User: The target is a LuxR C-terminal-related transcriptional regulator from an unclassified Streptomyces, possibly just one domain of it: MWARAIFDLYWDRATPWPALARAAGSAVTSARQREILHELEAGYSQQQAARRLGLAERTVTKELAELRSELRARTLYQVMAWWGRSTERQLP

The starting antibody Fv has these heavy (HC) and light (LC) chains: VH: EVQLVESGGGLVQPGGSLRLSCAASGFNIREYRMNWVRQAPGKGLEWVSYISKSGSFVYYADSVKGRFTISRDNAKNSLYLQMNSLRAEDTAVYYCAREDGDDSFSYFLKHWGQGTLVTVSS VL: DIQLTQSPSSLSASVGDRVTITCQASQDIQKWINWYQQKPGKAPKLLIYDADHLHTGVPSRFSGSGSGTDFTFTISSLQPEDIATYYCQQDGNHGQLTFGGGTKVEIK

Co-folded model of the target and the binder:
Amino acid sequence: MWARAIFDLYWDRATPWPALARAAGSAVTSARQREILHELEAGYSQQQAARRLGLAERTVTKELAELRSELRARTLYQVMAWWGRSTERQLP
Amino acid sequence: EVQLVESGGGLVQPGGSLRLSCAASGFNIREYRMNWVRQAPGKGLEWVSYISKSGSFVYYADSVKGRFTISRDNAKNSLYLQMNSLRAEDTAVYYCAREDGDDSFSYFLKHWGQGTLVTVSS
Amino acid sequence: DIQLTQSPSSLSASVGDRVTITCQASQDIQKWINWYQQKPGKAPKLLIYDADHLHTGVPSRFSGSGSGTDFTFTISSLQPEDIATYYCQQDGNHGQLTFGGGTKVEIK
């Protein structure tokens, strides 16, 4: 029973073709957040990332705060550690 | 005033399914991470699941992983728990809880409903 | 999974007594532990967050301390309305939250 239930839910989470589209739409990060994270991973400060992306500094701060909330992270270092292991780095 | 009202509990046989609902009022659920916590009769609290503000990030206790699905409908201001392949050990009062403290990077369950009883018995 | 071992499982004390409850985590959780009070037939109520922060409106006789793996919850002078079960809870960084087993506090 328990093993069967796990198999059934695993199968439901296997990514059929339409679910791949929804999974991309359900990504933890937004496209804007991913742009910011790429800049930070490259070594730019938040201020430098804001300039390079044409964003207000407060927009960068807000986007990172929203992402920390989604990840239940307390620091940017925890966000970047998650990002470094995340397949979301591959999303557009 | 902040209120959370759970519904959908009842008597179900082992292997059955139930869907719990939690209707929120007095706040926009979309601004908060939400949790399910259960308590078997005469026992302690057991965290079951949480879901992020957007619904994109979910976690489950190992005891329910693969059988339970948390979801939210922010437009309806509601939280859900789909429970499949129910077992006797799932018998409990199920609470819906709002997680607060995000602005200060603190995470605690500030507001709770009064719970809905799920009984899994032959 | 982070396990929380709460001690004692129950205790009895007189009104005015100092009550101490401990919570031990199976690994370092820094200060990220919360304490809840649950009275019979009611939903839990938050008392303390982040080990030692008293939540708004909670009487000052309640306090918490500790970091790392060892945490303490204290009622400096037990009152009749403090009859309840108390739970510690860690707020896992990877989405796995756990509660301690609870401590039932009774008045002699």
């Amino acid at each position: 029973m328990w093993a069967r239930a796990i198999f059934d839910l695993y199968w439901d989470r296997a990514t059929p073709w339409p679910a791949l589209a929804r999974a991309a739409g359900s990504a933890v990060t937004s496209a804007r957040q991913r742009e910011i994270l790429h800049e930070l991973e490259a070594g730019y400060s938040q201020q430098q990332a804001a300039r390079r992306l044409g964003l207000a500094e407060r927009t960068v701060t807000k986007e990172l705060a929203e992402l920390r909330s989604e990840l239940r992270a307390r620091t940017l270092y925890q966000v970047m550690a998650w990002w470094g292991r995340s397949t979301e780095r591959q999303l557009p | 005033e902040v209120q959370l009202v759970e519904s959908g509990g009842g008597l179900v046989q082992p292997g059955g399914s139930l869907r719990l609902s939690c209707a929120a009022s007095g706040f926009n659920i979309r601004e908060y991470r939400m949790n399910w916590v259960r308590q078997a009769p005469g026992k302690g609290l057991e965290w079951v699941s949480y879901i992020s503000k957007s619904g994109s990030f979910v976690y489950y206790a190992d005891s329910v992983k693969g059988r339970f699905t948390i979801s939210r409908d922010n437009a309806k201001n509601s939280l859900y728990l789909q429970m499949n392949s129910l077992r006797a050990e799932d018998t409990a009062v199920y609470y819906c809880a709002r997680e607060d403290g995000d602005d200060s990077f603190s995470y605690f369950l500030k507001h709770w409903g009064q719970g809905t009883l799920v009984t899994v018995s032959s | 999974d982070i396990q929380l071992t709460q001690s004692p499982s129950s205790l009895s004390a007189s009104v005015g007594d100092r009550v101490t409850i401990t919570c031990q985590a199976s690994q370092d959780i820094q200060k990220w532990i919360n304490w809840y009070q649950q009275k019979p037939g009611k939903a839990p109520k938050l008392l303390i967050y982040d080990a030692d922060h008293l939540h708004t409106g909670v009487p000052s006789r309640f306090s918490g301390s500790g970091s790392g793996t060892d945490f303490t919850f204290t009622i400096s002078s037990l009152q009749p309305e403090d009859i309840a079960t108390y739970y510690c809870q860690q707020d896992g960084n990877h989405g796995q939250l756990t509660f301690g087993g609870g401590t039932k506090v009774e008045i002699k």

Where do they meet?

Model: Mainly at the target's Arg68 to Arg74, where a helix gives way to a loop, and at nearby Val28. Numbering is sequential along each chain; antibody residues carry HC or LC, and the rest are the target's. All structures are computed, and binding changes come from a prediction model's interface score, not from measurement. Each step is compared with the baseline, the best design so far.

User: What happens with histidine in place of HC Ser52 and threonine in place of HC Ser56?

Model: The pair is predicted to weaken binding greatly, and the model cannot place the variant reliably. HC Ser52 hydrogen-bonds to Glu70, and HC Ser56 rests against Val28. Larger side chains may crowd this area.

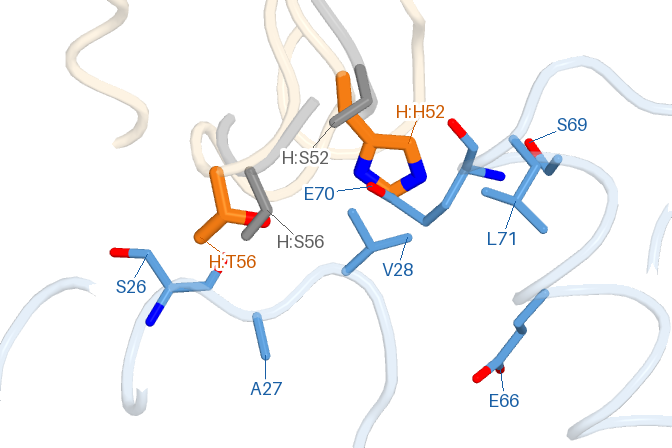
HC His52 and HC Thr56 overlaid on the baseline pose near Val28 and Glu70, with old side chains gray, new ones orange and target residues blue. The close-ups each come from a single predicted structure, whose polar contacts are dashed; a bond that most other predictions lack is treated as absent in the text.

User: And leucine in place of HC Glu99, with tyrosine in place of HC Asp102?

Model: That ranks far lower, with no dependable pose. The two acids supply a salt bridge to Arg72 and a hydrogen bond to Ser69, respectively. Leucine cannot offset arginine's charge, which may contribute.

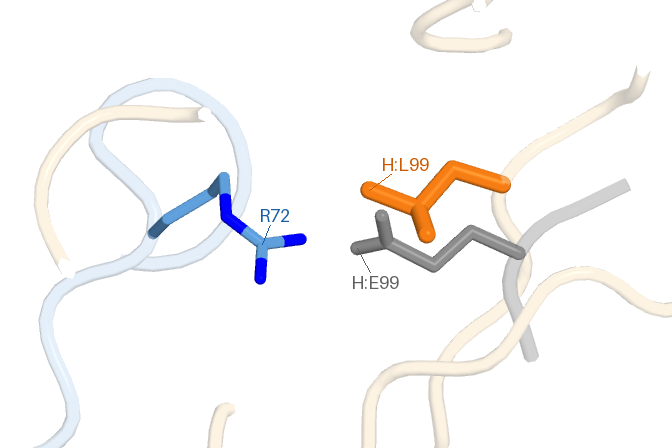
Leucine in place of HC Glu99, beside Arg72.

User: How about valine in place of HC Asp102 and methionine in place of HC Phe105?

Model: Predicted binding is essentially unchanged. The pose shifts and valine gives up the Ser69 bond. Methionine lies against Arg74 rather than Arg68, keeping the backbone hydrogen bond to Arg74. HC Asp102 thus seems dispensable, which casts suspicion on the lost salt bridge in the previous step. Neither edit is kept.

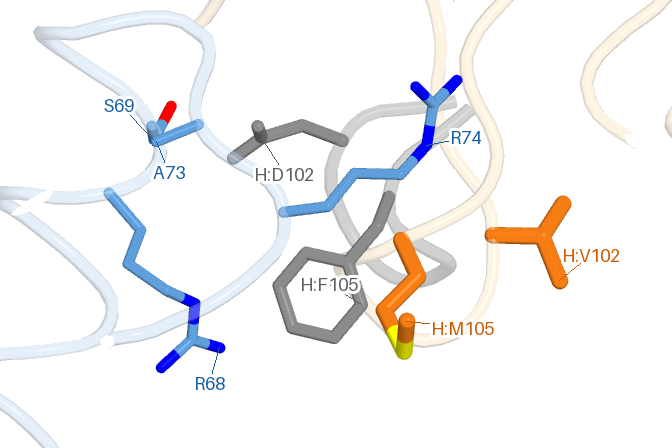
HC Val102 and HC Met105 with Arg68, Ser69 and Arg74.

User: What about tyrosine in place of LC Gly92, asparagine in place of LC His94, threonine in place of LC Gly95 and tryptophan in place of LC Leu97?

Model: Together they are predicted to improve binding, and they form the new baseline. Where histidine has no lasting contact, LC Asn94 hydrogen-bonds to Leu71's backbone and, through its own backbone, to Arg72. LC Trp97 packs against Arg72 as leucine does, but offers an aromatic face, a good partner for arginine. LC Tyr92 grazes Gln78, and LC Thr95 stays clear. As the pose shifts, HC Asn35 also bonds to Arg72, and the like-charged HC Arg33 is no longer close to it. Better enclosure of Arg72 may explain the gain, though no single edit can be credited.

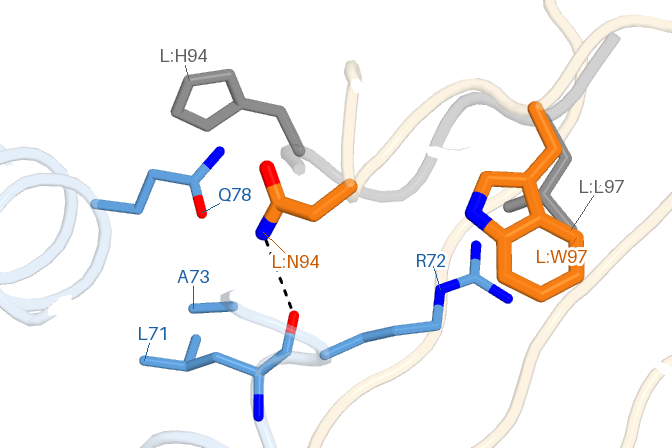
LC Asn94 and LC Trp97 near Leu71 and Arg72, with the old binder overlaid on the new pose.

User: Suppose we put tryptophan in place of both HC Tyr50 and LC Asn94, arginine in place of HC Ser52 and aspartate in place of HC Phe105?

Model: The variant is far inferior by the score, and its placement is uncertain. HC Tyr50, HC Ser52 and LC Asn94 hydrogen-bond along Glu70 to Arg72, while HC Phe105 leans on Arg68. Added bulk plausibly disrupts that close polar fit.

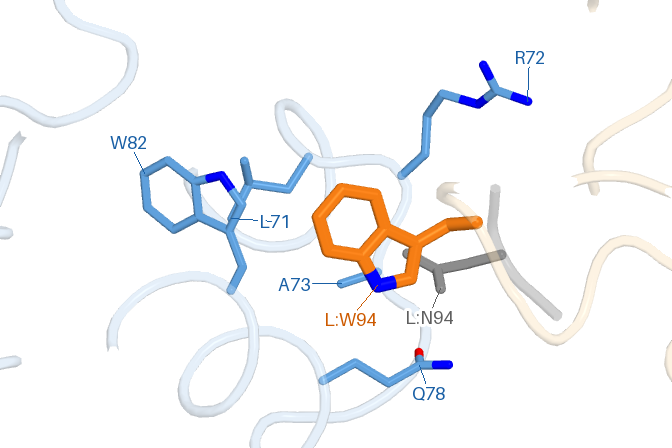
Tryptophan in place of LC Asn94, near Leu71, Arg72 and Ala73.

User: What does arginine in place of both HC Tyr59 and HC Glu99 do?

Model: It is predicted to impair binding severely, leaving no trustworthy pose. The tyrosine packs against Leu71 and bonds to its backbone, and the glutamate pairs with Arg72. New positive charges beside Arg72 probably repel it.

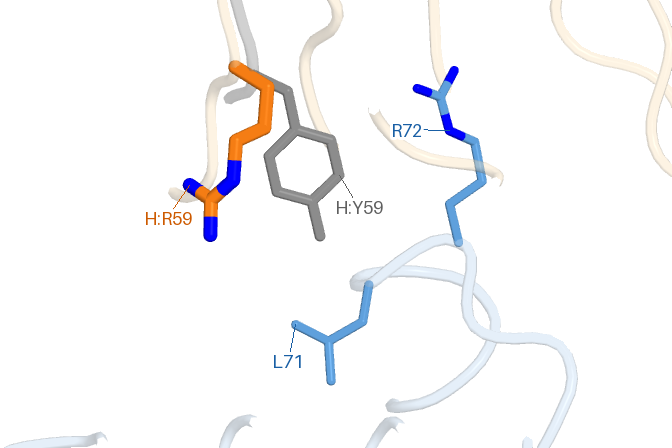
HC Arg59 overlaid on the baseline pose by Leu71 and Arg72.

User: And tyrosine in place of HC Ser54, tryptophan in place of HC Phe57, aspartate in place of HC Phe105 and glutamate in place of LC Asn94?

Model: These rank much lower, without a settled pose. The edits remove the serine hydroxyl bonded to Glu70, enlarge the ring against Val28 and Leu71, and take away the ring on Arg68. Glutamate also cannot donate a hydrogen bond to Leu71's backbone. Any of these could matter.

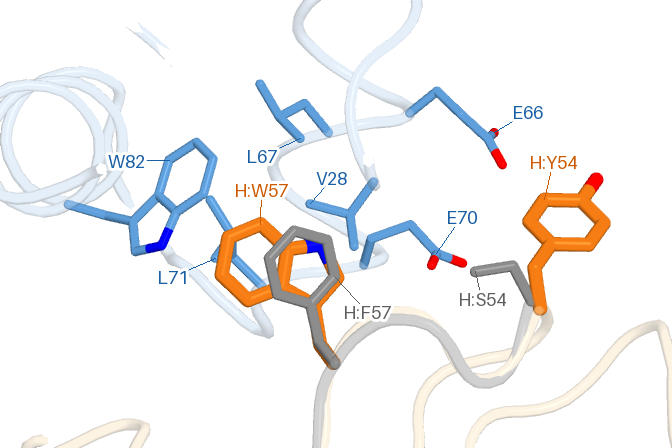
HC Tyr54 and HC Trp57 overlaid on the baseline pose near Val28, Glu70 and Leu71.

User: How do isoleucine in place of HC Tyr50 and proline in place of LC Asp91 fare?

Model: Predicted binding weakens sharply, and no reliable pose emerges. Isoleucine lacks the ring that lies against Arg72 and the hydroxyl that reaches Glu70's backbone. Proline removes a salt bridge to Arg74 and may distort the loop.

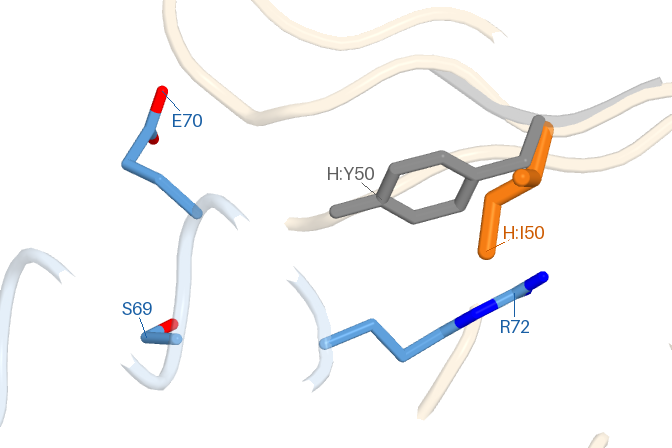
HC Ile50 overlaid on the baseline pose by Ser69, Glu70 and Arg72.

User: What about valine in place of HC Phe57?

Model: This is predicted to strengthen binding and joins the baseline. Valine keeps phenylalanine's contacts with Val28, Glu70 and Leu71 but gives up Leu67 and Trp82. HC Tyr50 gains a hydrogen bond to Ser69's backbone, and HC Ser56 one to Glu70. The smaller hydrophobic group may let its neighbours settle closer.

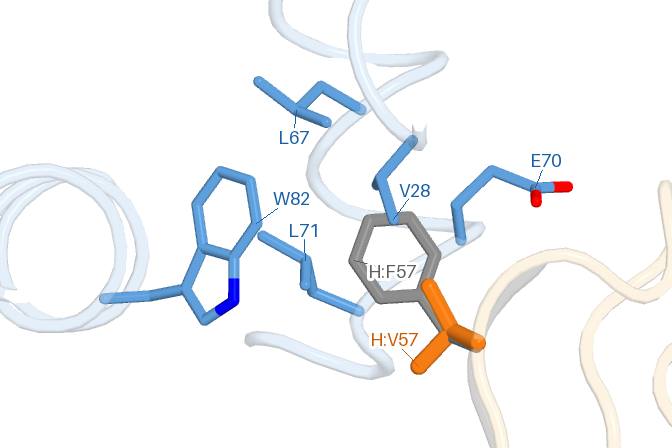
Valine in place of HC Phe57, among Val28, Leu67, Glu70, Leu71 and Trp82.

User: And tryptophan in place of HC Tyr50, serine in place of HC Lys53, histidine in place of HC Tyr59 and proline in place of HC Phe105?

Model: The set ranks far lower and cannot be positioned with confidence. Both tyrosines bond to the target's backbone and flank Arg72. HC Lys53 and HC Phe105 use their own backbones to bond to Glu70 and Arg74. Losing the hydroxyls may hurt, as may proline's missing amide hydrogen.

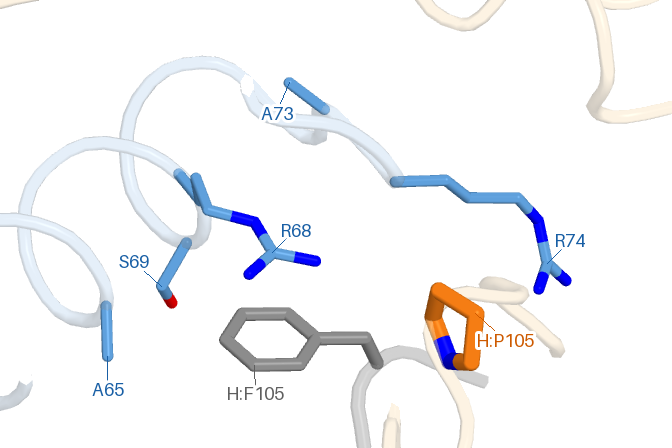
HC Pro105 overlaid on the baseline pose near Arg68 and Arg74.

User: What comes of asparagine in place of HC Ser52, leucine in place of HC Phe105, serine in place of LC Asp91 and lysine in place of LC Tyr92?

Model: They are inferior by the score. HC Asn52 still bonds to Glu70, and LC Lys92 keeps a backbone bond to Gln78, but HC Tyr50 and HC Lys53 lose their bonds in the Ser69 and Glu70 stretch. Leucine trades Ala65 and Arg68 for Arg74, and serine reduces the Arg74 salt bridge to hydrogen bonding. The looser network around Glu70 is one possible cause.

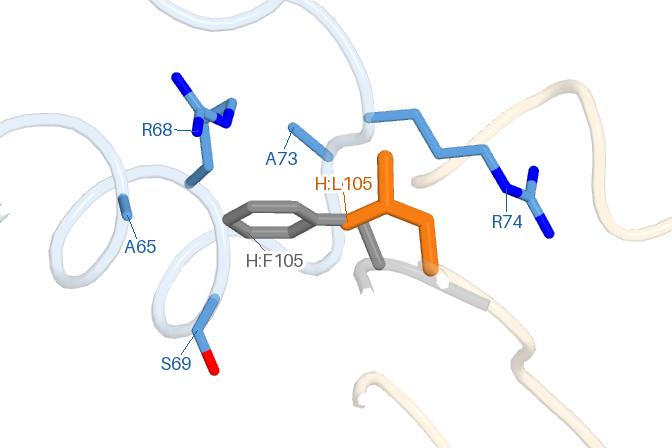
Leucine in place of HC Phe105, with Ala65, Arg68 and Arg74.

User: How about isoleucine in place of HC Ser56, tyrosine in place of HC Glu99, glutamine in place of LC Asn94 and glycine in place of LC Trp97?

Model: A large loss of binding is predicted, with the pose unresolved. Besides removing a hydroxyl bonded to Glu70, the edits alter Arg72's acid, its asparagine partner and its aromatic wall, probably dismantling its pocket.

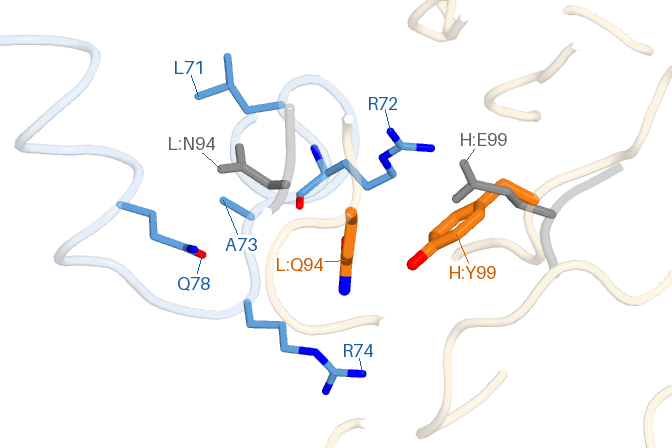
LC Gln94 and HC Tyr99 overlaid on the baseline pose around Arg72.

User: And glutamate in place of LC Trp32, with glutamine in place of LC Asp50?

Model: The ranking holds about level, so the baseline stays. Glutamate touches Arg74, as tryptophan does. The salt bridges from LC Asp50 and LC Asp91 to Arg74 disappear, while LC Tyr92 gains contact with it. Arg74 seems to accept varied partners.

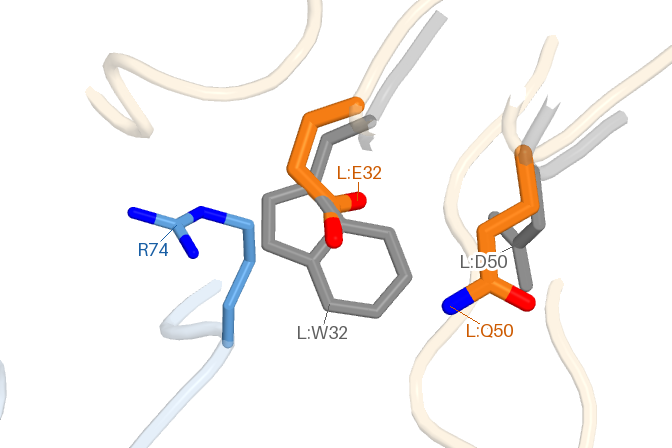
LC Glu32 and LC Gln50 beside Arg74.

User: What of tyrosine in place of LC Asp50 and serine in place of LC Trp97?

Model: That pair is predicted to impair binding heavily. Neither new residue holds a target contact, so an Arg74 salt bridge and the ring against Arg72 are gone, and HC Asn35 releases Arg72. Since the previous step tolerates losing LC Asp50, the missing tryptophan is the likelier cause.

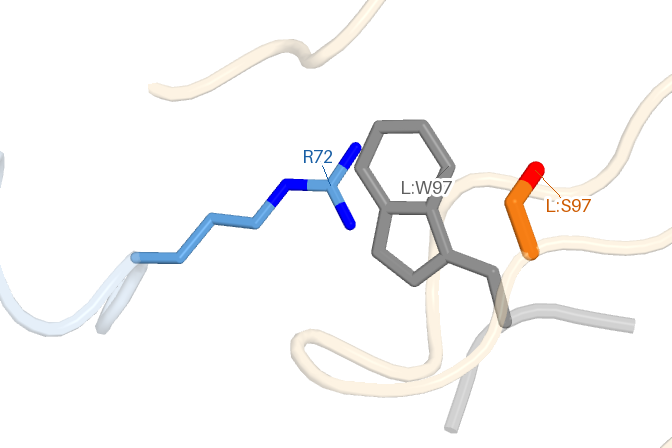
Serine in place of LC Trp97, by Arg72.

User: And lysine in place of HC Ser56, with aspartate in place of HC Glu99?

Model: This is superior by the score, and both edits carry forward. Lysine gives up serine's Glu70 bond but stays on Val28, touches Ser26 and reaches the backbones of Gly25 and Ala27, whose carbonyls suit its amino group. Aspartate preserves the Arg72 salt bridge with a shorter side chain, and HC Tyr107 gains a bond to Arg68's backbone. Either edit could be responsible.

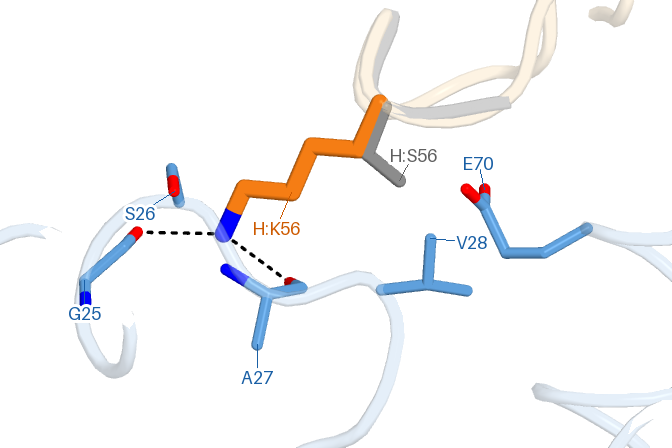
Lysine in place of HC Ser56, with Gly25 to Val28 and Glu70.

User: What about arginine in place of HC Tyr107 and glutamine in place of LC Asn94?

Model: They are predicted to weaken binding. The tyrosine lies along Arg72 to Arg74 and bonds to the backbones of Arg68 and Ala73; arginine meets only Arg74, charge against like charge. Glutamine, perhaps too long, loses asparagine's bonds to Leu71 and Arg72 and just rests on Ala73.

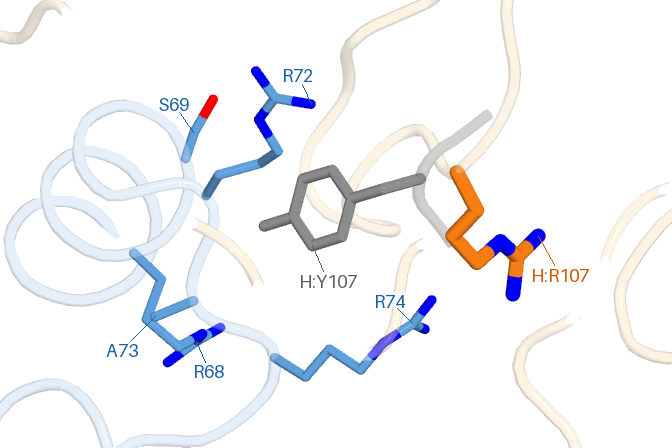
Arginine in place of HC Tyr107, near Arg68, Arg72 and Arg74.

User: And tyrosine in place of HC Phe108, with alanine in place of LC Trp32?

Model: The pair ranks higher and enters the baseline. Neither ring at HC position 108 steadily touches the target, alanine still meets Arg74, and HC Phe105 leaves Ala65. These contacts do not explain the gain.

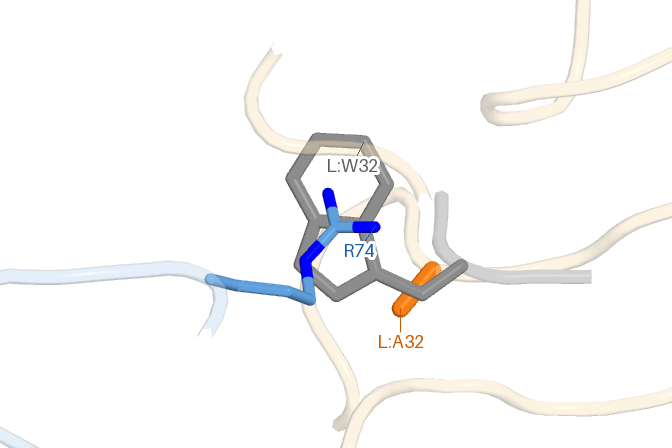
Alanine in place of LC Trp32, beside Arg74.

User: How do threonine in place of HC Ser52 and phenylalanine in place of HC Tyr59 compare?

Model: They rank far lower. Threonine keeps the Glu70 contacts, but phenylalanine loses both the bond to Leu71's backbone and the packing on Leu71 and Arg72. HC Lys53 and HC Val57 also let go of Glu70. The tyrosine hydroxyl may anchor this region, although threonine's extra methyl could contribute too.

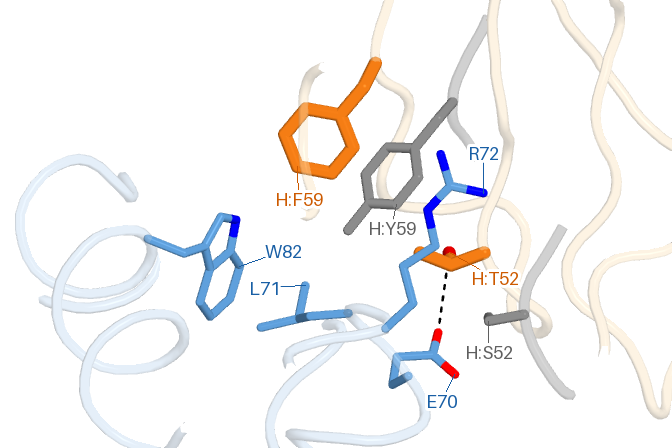
HC Thr52 and HC Phe59 near Glu70, Leu71 and Arg72.

User: Which design is best overall?

Model: The baseline that gains HC Tyr108 and LC Ala32. It ranks far higher than the start and has a confidently predicted interface: VH: EVQLVESGGGLVQPGGSLRLSCAASGFNIREYRMNWVRQAPGKGLEWVSYISKSGKVVYYADSVKGRFTISRDNAKNSLYLQMNSLRAEDTAVYYCARDDGDDSFSYYLKHWGQGTLVTVSS VL: DIQLTQSPSSLSASVGDRVTITCQASQDIQKAINWYQQKPGKAPKLLIYDADHLHTGVPSRFSGSGSGTDFTFTISSLQPEDIATYYCQQDYNNTQWTFGGGTKVEIK

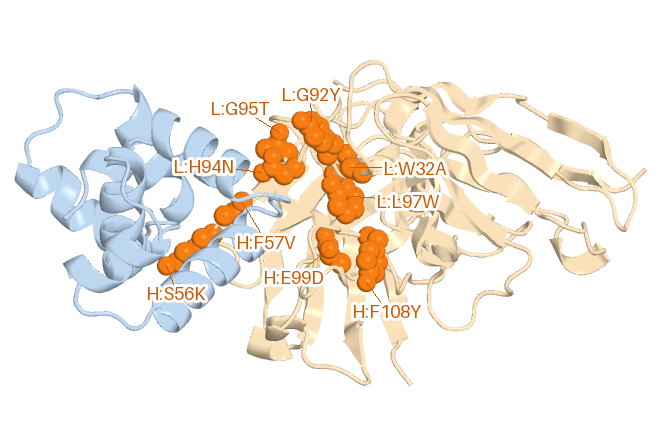
The whole final complex, with the target pale blue, the binder pale orange and side chains changed from the start as orange spheres.

User: So what does this target want from a binder?

Model: The predictions favor enclosing Arg72 with an acid at HC position 99, the rings of HC Tyr50, HC Tyr107 and LC Trp97, and hydrogen bonds from HC Asn35 and LC Asn94. They favor small serines at HC positions 52 and 54 for Glu70, and tyrosine hydroxyls at HC positions 50, 59 and 107 for the target's backbone. Near Val28, compact HC Val57 is preferred, and HC Lys56 fits well. Arg74 pairs with LC Asp50 and LC Asp91 but appears more forgiving, and needs no ring at LC position 32.

Judging mostly from combined edits, the predictions argue against crowding Glu70, lengthening LC Asn94, stripping away Arg72's acid or aromatic neighbours, and putting new positive charges beside the target's arginines.